# A minibinder against a flavodoxin domain-containing protein

The target is a flavodoxin domain-containing protein from Eubacteriales.

Target sequence: MSKKIAVIYKTKYGSTKKYAGWIALKLDADLYEISDIRSKHLDEYETIIFGGGIYKGKINGLNFIDQNYNKIKDKNIYIFSVGMESISENRKESLIKNNFKNIEEKNVGFYNFKGGLDYSSLSFIDKIMMKALKSMIDKKTKSDLTEDDKVVLRGFEEKIDLTDKKSIKELIDKISVYKSANDN

Starting binder: GPLSPEELVDALADAAEAGDDERVAEVTALIGANPDAIEELAFEVSFPVPASSFGDEDLPPEVRDLIERMR

Here is the predicted structure of the unmutated complex.
Amino acid sequence: MSKKIAVIYKTKYGSTKKYAGWIALKLDADLYEISDIRSKHLDEYETIIFGGGIYKGKINGLNFIDQNYNKIKDKNIYIFSVGMESISENRKESLIKNNFKNIEEKNVGFYNFKGGLDYSSLSFIDKIMMKALKSMIDKKTKSDLTEDDKVVLRGFEEKIDLTDKKSIKELIDKISVYKSANDN
Amino acid sequence: GPLSPEELVDALADAAEAGDDERVAEVTALIGANPDAIEELAFEVSFPVPASSFGDEDLPPEVRDLIERMR
Repeated sequence: MSKKIAVIYKTKYGSTKKYAGWIALKLDADLYEISDIRSKHLDEYETIIFGGGIYKGKINGLNFIDQNYNKIKDKNIYIFSVGMESISENRKESLIKNNFKNIEEKNVGFYNFKGGLDYSSLSFIDKIMMKALKSMIDKKTKSDLTEDDKVVLRGFEEKIDLTDKKSIKELIDKISVYKSANDN
Repeated sequence: GPLSPEELVDALADAAEAGDDERVAEVTALIGANPDAIEELAFEVSFPVPASSFGDEDLPPEVRDLIERMR
């Protein structure tokens, strides 16, 4: 593999790190936690893949890519988010609007992966927010519960891991086709 | 004026940080009355599996080995 690929991740919780590792293994890419890479290091990569967990409507660490976007916009840029909730098209638009200031959506690949939930390991503030969400779900009738609601309720009783290595396949395939075409 | 869904969720987090249980209850009720705010709260707490489940020891072996080689 002569073309350089970087996978950069920022995670509050470990699921983003897991996806970043799987992607880096499949692509024979260099792997960085965001604190270990500087903007100057981006110059040597033709493909930059960034992943962050969703927290408070933000993709953790995405500012690093956004602030450097004008310098790197001619590279192949892919962004993935990791969260508990399935991302609807409307939610994806909201996430992009709130997180992409300089980044042009049409010029980047954007993917969403599921992580998981474990209430007992959350920070104090996150526990309070999860309890508030639970109180609202508890008011629903059984027929009104969504699959995400059920995951939240289960997360109070057990660790839930929704990570799925197969979820990265579309991203891997997209990059592999592009990389093969440009190598020739 | 009325708070947006995002402002309500921020207010909940702020009240929680302050230890203001009465404000937590008040903001929770306001969120619960607004379907868009409920969805925003759900989105805000959408987390990957916690770090205790995915420390370096708990990563798939191939991922753990890769990360160790990169350090």

All structures and binding changes here are computational predictions, not measurements.

## The third helix and the target's loops

The first mutant carries E40→R, P48→Y and P50→A, all in the binder's third helix. At the start, E40 forms a salt bridge with target R91, P48 lies against target Y13 and S15, and P50 against target D118 and S121. Under these replacements, predicted affinity goes up sharply, and the mutant becomes the current lead.

R40 only grazes target K56 and G57, while Y48 meets target Y55 and D126, and A50 meets target G83 and M84. Other contacts shift too: binder F47 moves to target I54, V82, G83, E85 and I87, and binder D14 gains a salt bridge to target K56. Proline restricts the backbone and has no amide hydrogen, so removing two may let this segment reseat, though this mutant alone cannot apportion the credit.

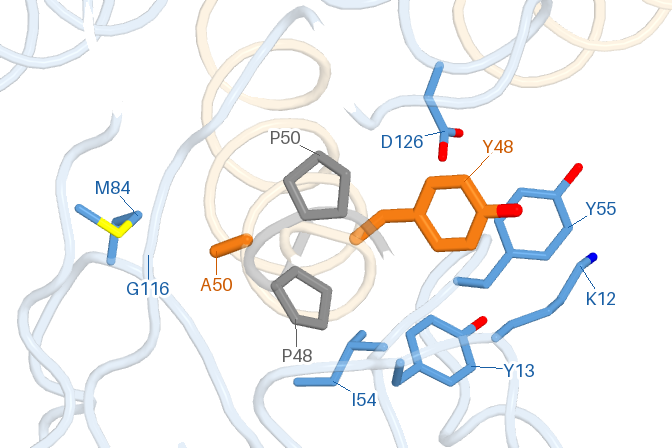
P48→Y and P50→A near target Y13, Y55, M84 and D126, with the old binder laid onto the new pose, old side chains gray, new ones orange and target residues blue. These views use one predicted model apiece and draw its polar contacts as dashes; the discussion ignores those that don't recur across predictions.

Binder F47, in its new site around target I54, V82 and I87, is next replaced by histidine. The thing to know about F47→H is that it leaves the modelled interaction about where it is, so the current lead stands. Histidine keeps the same neighbours except target V82, which suggests that a smaller, more polar ring is adequate here.

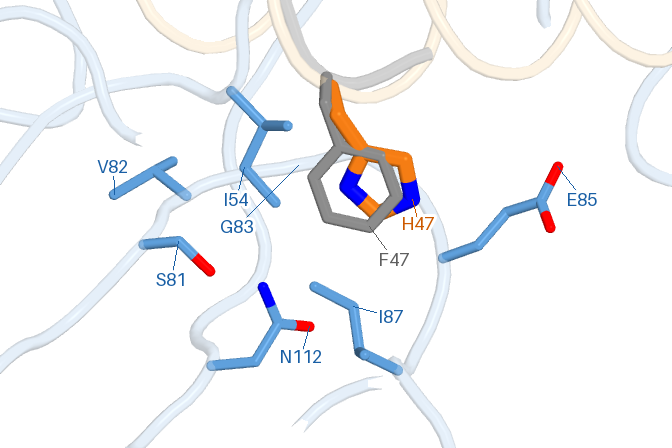
F47→H among target I54, V82, G83, E85 and I87.

R40→T removes the arginine that brushes target K56 and G57. If it is introduced into the binder, binding is expected to stay about the same, and R40 is retained. Threonine finds no lasting partner, and backbone hydrogen bonds from binder S46 to target M84 and from binder S53 to target S15 drop out at no evident cost. The arginine probably contributes little.

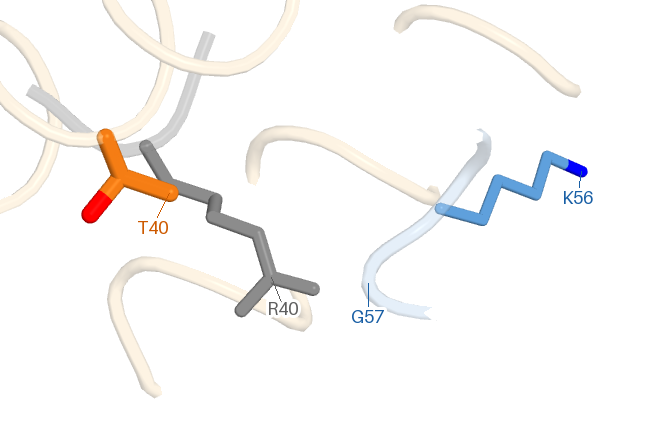
R40→T beside target K56 and G57.

## Around the target's helices

E62→Y changes a glutamate in the binder's fourth helix that hydrogen-bonds to target W22 and rests on target L25. If it is introduced, the computed verdict for binding is severe impairment, and the current lead keeps E62. The mutant cannot be placed reliably on the target, so there are no new contacts to read. Losing the hydrogen bond or having to accommodate a bulky ring could be responsible.

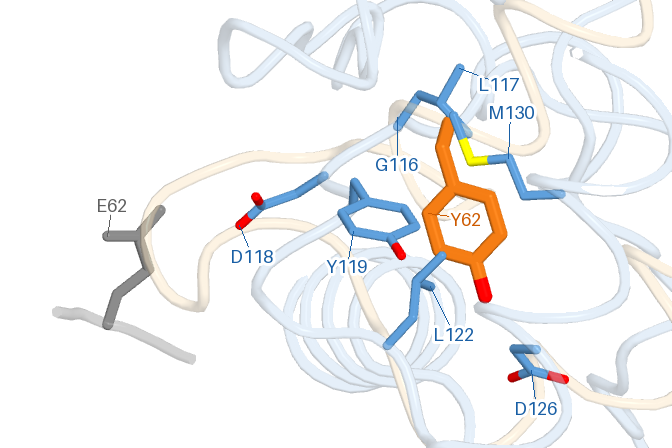
E62→Y laid onto the earlier design's pose, with target residues including L117, D118, Y119 and L122.

In the first helix, A13→Y enlarges an alanine that touches target M129. I'd call it neutral for predicted binding, and it is not carried forward. The tyrosine keeps that contact and reaches target Y55 and K56, while binder E39 gains a salt bridge to target R91. There seems to be room for a ring, but the contacts do not explain why it brings no benefit.

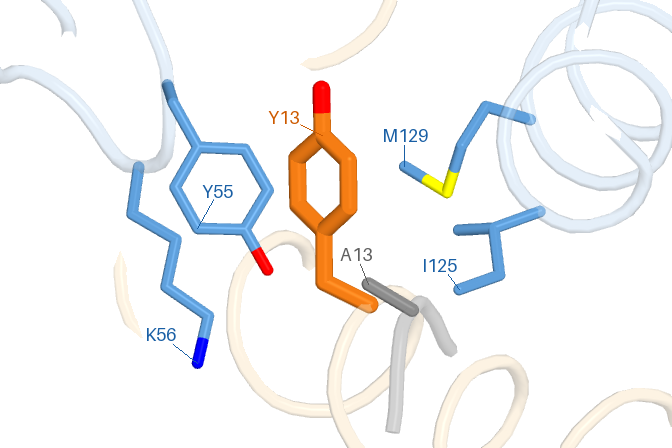
A13→Y with target Y55, K56, I125 and M129.

R40→E restores the original glutamate in place of the arginine skimming target K56 and G57. Under this reversal, predicted affinity holds steady, and the current lead is unchanged. The glutamate now makes only glancing contact with target R91. Since arginine, threonine and glutamate fare alike here, the first mutant's gain most likely comes from one or both proline replacements.

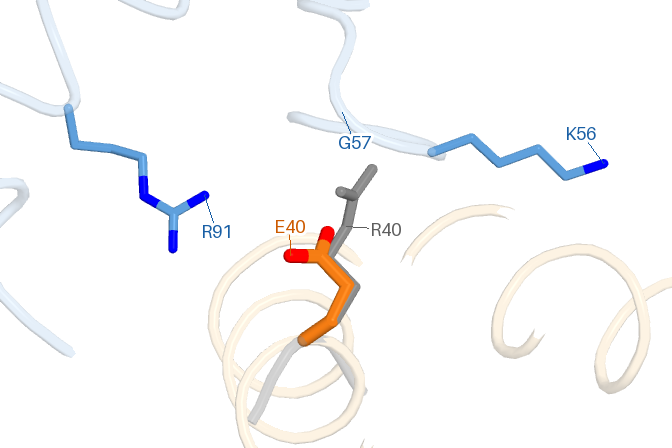
R40→E with target K56, G57 and R91.

Next door, L41→E replaces a leucine nestled against target A132, L133 and M136. The thing to know about this replacement is that it greatly weakens the modelled interaction, so L41 stays. No dependable bound arrangement emerges. The likely trouble is that a carboxylate must shed water to occupy this nonpolar patch and finds no countercharge among those residues.

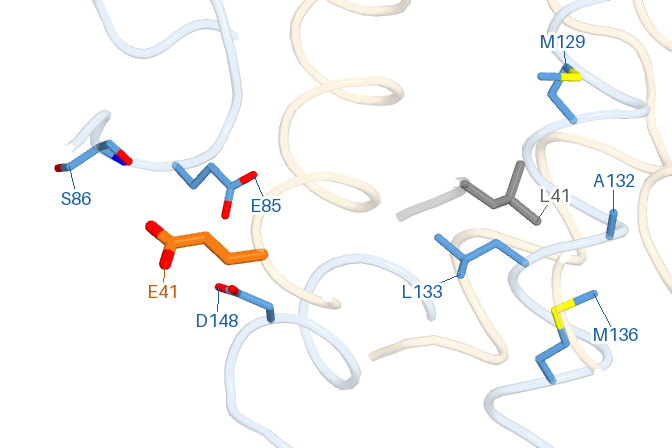
L41→E laid onto the earlier design's pose, with target M129, A132, L133 and M136.

Another mutant combines A16→V, L41→K and F54→M. A16 touches target I125 and I128, and L41 occupies the patch just described. F54, in a binder loop, lies against target G116, D118 and K159 through D161, with a backbone hydrogen bond to target S121. If all three are introduced, binding is predicted to weaken greatly, and none is kept.

The model settles on no trustworthy complex. I suspect the lysine, since position 41 would again be putting a charge on a hydrophobic surface, but the other replacements may share the blame.

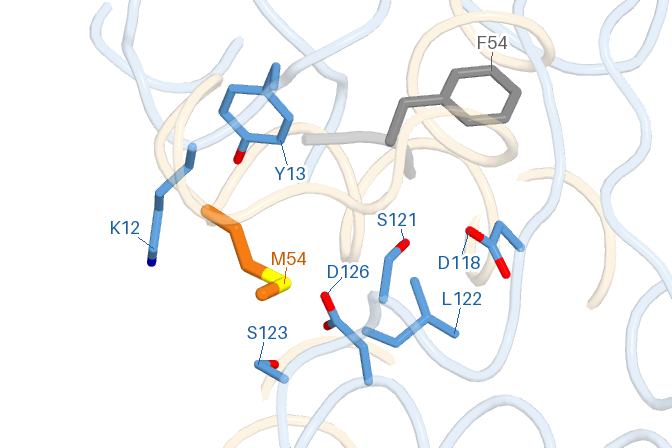
F54→M laid onto the earlier design's pose, with target Y13, D118, S121 and L122.

In the second helix, T28→V swaps a hydroxyl for a methyl on a residue that contacts target A132. The computed verdict for binding is essentially no change, and T28 remains. Valine sits only loosely by target A132, S135 and M136, perhaps too loosely for its added hydrophobicity to pay.

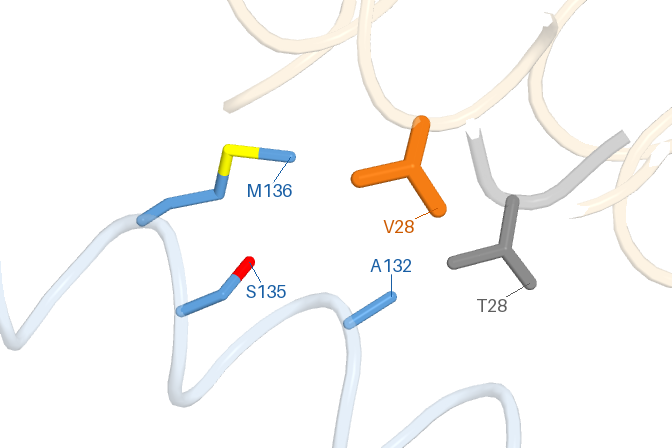
T28→V near target A132, S135 and M136.

L12→E, D14→N and E62→Q come together. In the current lead, L12 leans on target M129, D14 pairs with target K56, and E62 engages target W22 and L25. I'd call this combination a heavy loser for predicted binding, and it is dropped.

Its position on the target is too uncertain to interpret. Each replacement has a plausible cost: the first puts a charge beside a methionine, the second gives up a salt bridge, and the third may weaken the hydrogen bond to the tryptophan. Their effects cannot be separated.

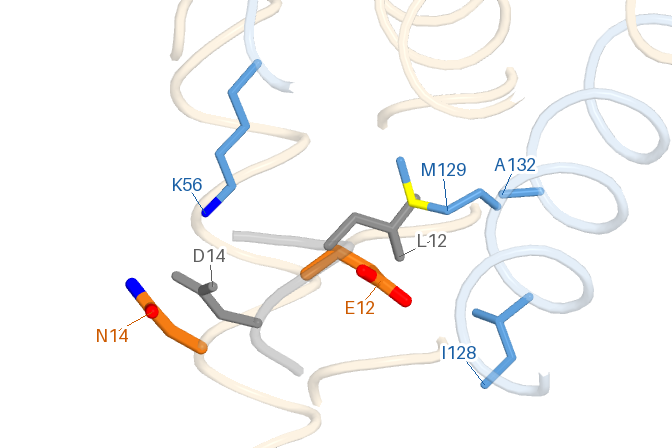
L12→E and D14→N laid onto the earlier design's pose, with target K56, I128, M129 and A132.

## Around target D126

Y48→R revisits the binder tyrosine lying against target Y55 and D126. Under this replacement, predicted affinity goes up, and the mutant becomes the current lead. Arginine keeps both neighbours, reaches target M129 and forms a salt bridge with target D126, which also gains a hydrogen bond from binder S52. The long side chain probably preserves the tyrosine's packing while adding a charge that complements the aspartate.

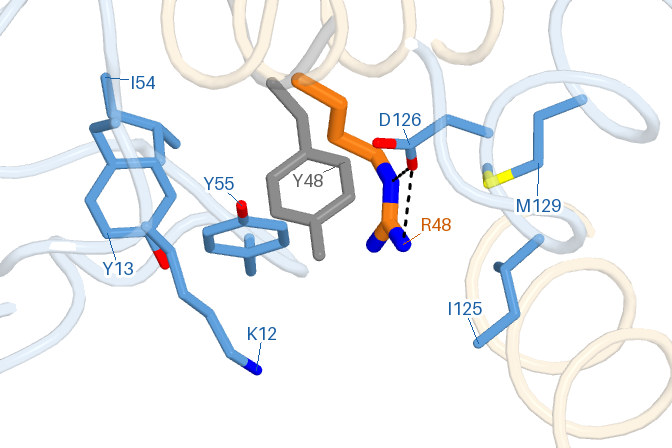
Y48→R with target Y55, D126 and M129.

S52→Q lengthens the serine that now hydrogen-bonds to target D126. The thing to know here is that the predicted strength of the interaction is left much as it is, so S52 stays. Glutamine keeps that bond, adds one to the backbone of target S123, and touches target Y13 and L122. Binder S53 and F54 both lose their packing against target D118, however, so gains and losses may cancel.

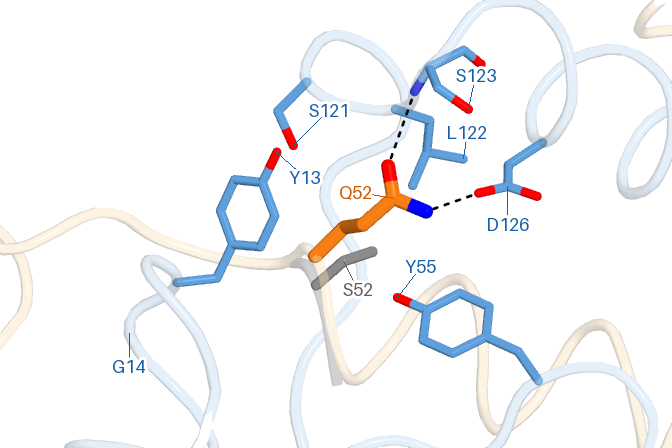
S52→Q among target Y13, L122, S123 and D126.

## The target's I125 helix and M84 loop

The next mutant combines A13→I, A16→Q and S46→W. A13 contacts target M129, and A16 contacts target I125 and I128. S46 hydrogen-bonds to the target backbone at M84 and E85 and rests against the latter. If these replacements are introduced, modelled binding falls steeply, and the current lead stays as it is.

The isoleucine extends to target Y55 and K56, and the glutamine keeps its alanine's partners. The tryptophan lies against target M84, L117, V151 and V152 but makes none of the serine's hydrogen bonds. Binder L12, V24 and T28 also lose contacts with the target helix. The missing hydrogen bonds are a plausible cause, as is a polar glutamine against two isoleucines, but neither is tested alone.

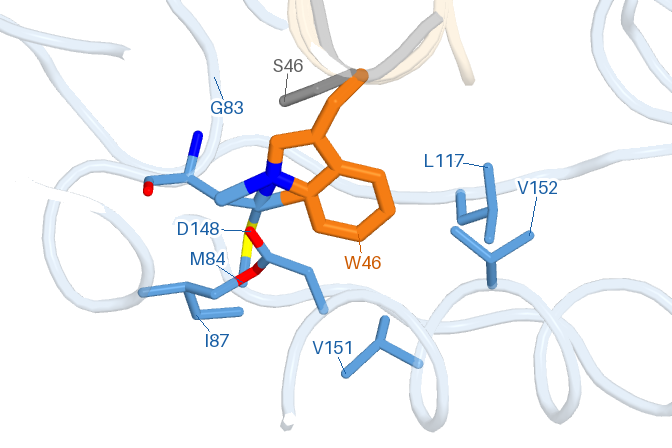
S46→W with target M84, L117, V151 and V152.

A16→L changes only the alanine facing target I125 and I128. If it is introduced, the computed verdict for binding is improvement, and this mutant becomes the current lead. Leucine holds both isoleucines and reaches target M129, probably covering the hydrophobic surface more fully. Binder A50 also gains a backbone hydrogen bond with target S15, although binder R40 now sits near the like-charged target R91.

Binder L12, V24 and T28 lose the same contacts as in the preceding mutant, so those losses alone are unlikely to explain that mutant's decline. Valine and glutamine at position 16 appear only in combinations and cannot be compared directly with leucine.

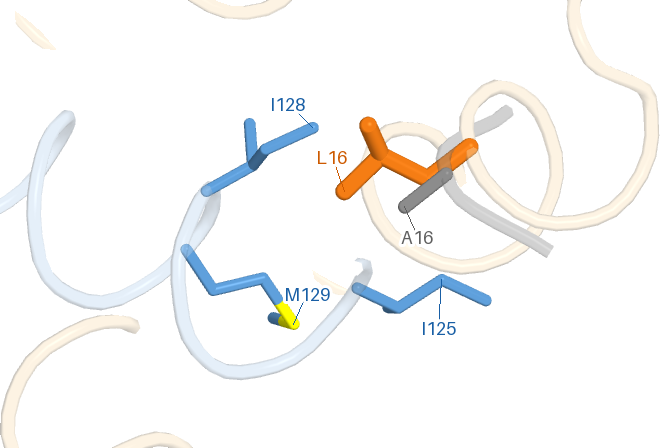
A16→L against target I125, I128 and M129.

F43→Y adds a hydroxyl to a binder ring that rests on target I87 and R91. I'd call it neutral for predicted binding, and F43 is retained. Tyrosine has the same partners, and its hydroxyl appears to add nothing useful.

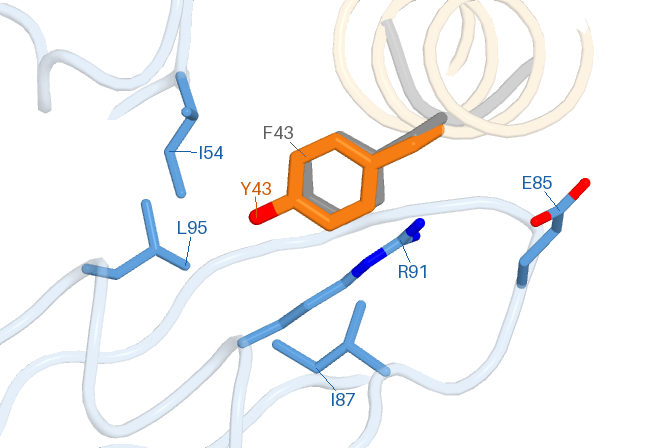
F43→Y with target I54, E85, I87, R91 and L95.

## The whole interface

The best design overall carries A16→L, E40→R, P48→R (by way of tyrosine) and P50→A. It is predicted to bind far better than the starting binder, and its interface is modelled with confidence.

Final binder: GPLSPEELVDALADALEAGDDERVAEVTALIGANPDAIERLAFEVSFRVAASSFGDEDLPPEVRDLIERMR

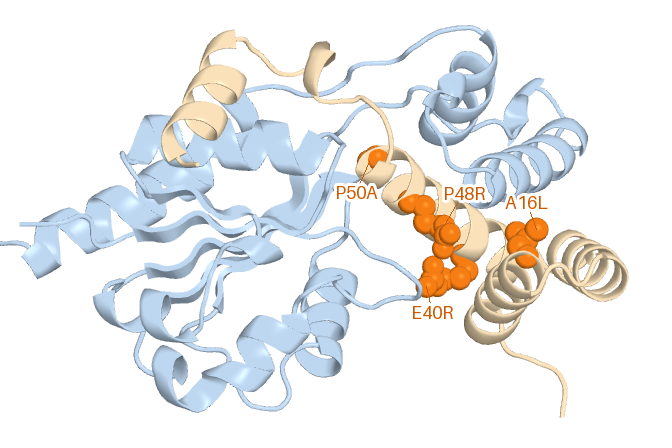
The final complex, with the target pale blue, the binder pale orange and side chains that differ from the start as orange spheres.

The predictions favor hydrophobic side chains along the target helix from I125 to M136, notably leucines at binder positions 16 and 41. They favor a proline-free stretch from binder 48 to 50, with arginine at 48 pairing with target D126 and a small alanine at 50 against target V82, G83 and M84. They also support keeping binder E62 beside target W22 and, less certainly, binder S46 against the target backbone and binder F54 on the target's loops.

There is more latitude elsewhere in the binder. Position 40 accepts either charge or threonine, 43 and 47 accept the alternative rings tried, and extra contacts from 13 or 52 bring no predicted gain. What the predictions warn against is a charge at 41 or a tyrosine at 62. A charge at 12 and a tryptophan at 46 also deserve caution, though the evidence against them comes only from combined replacements.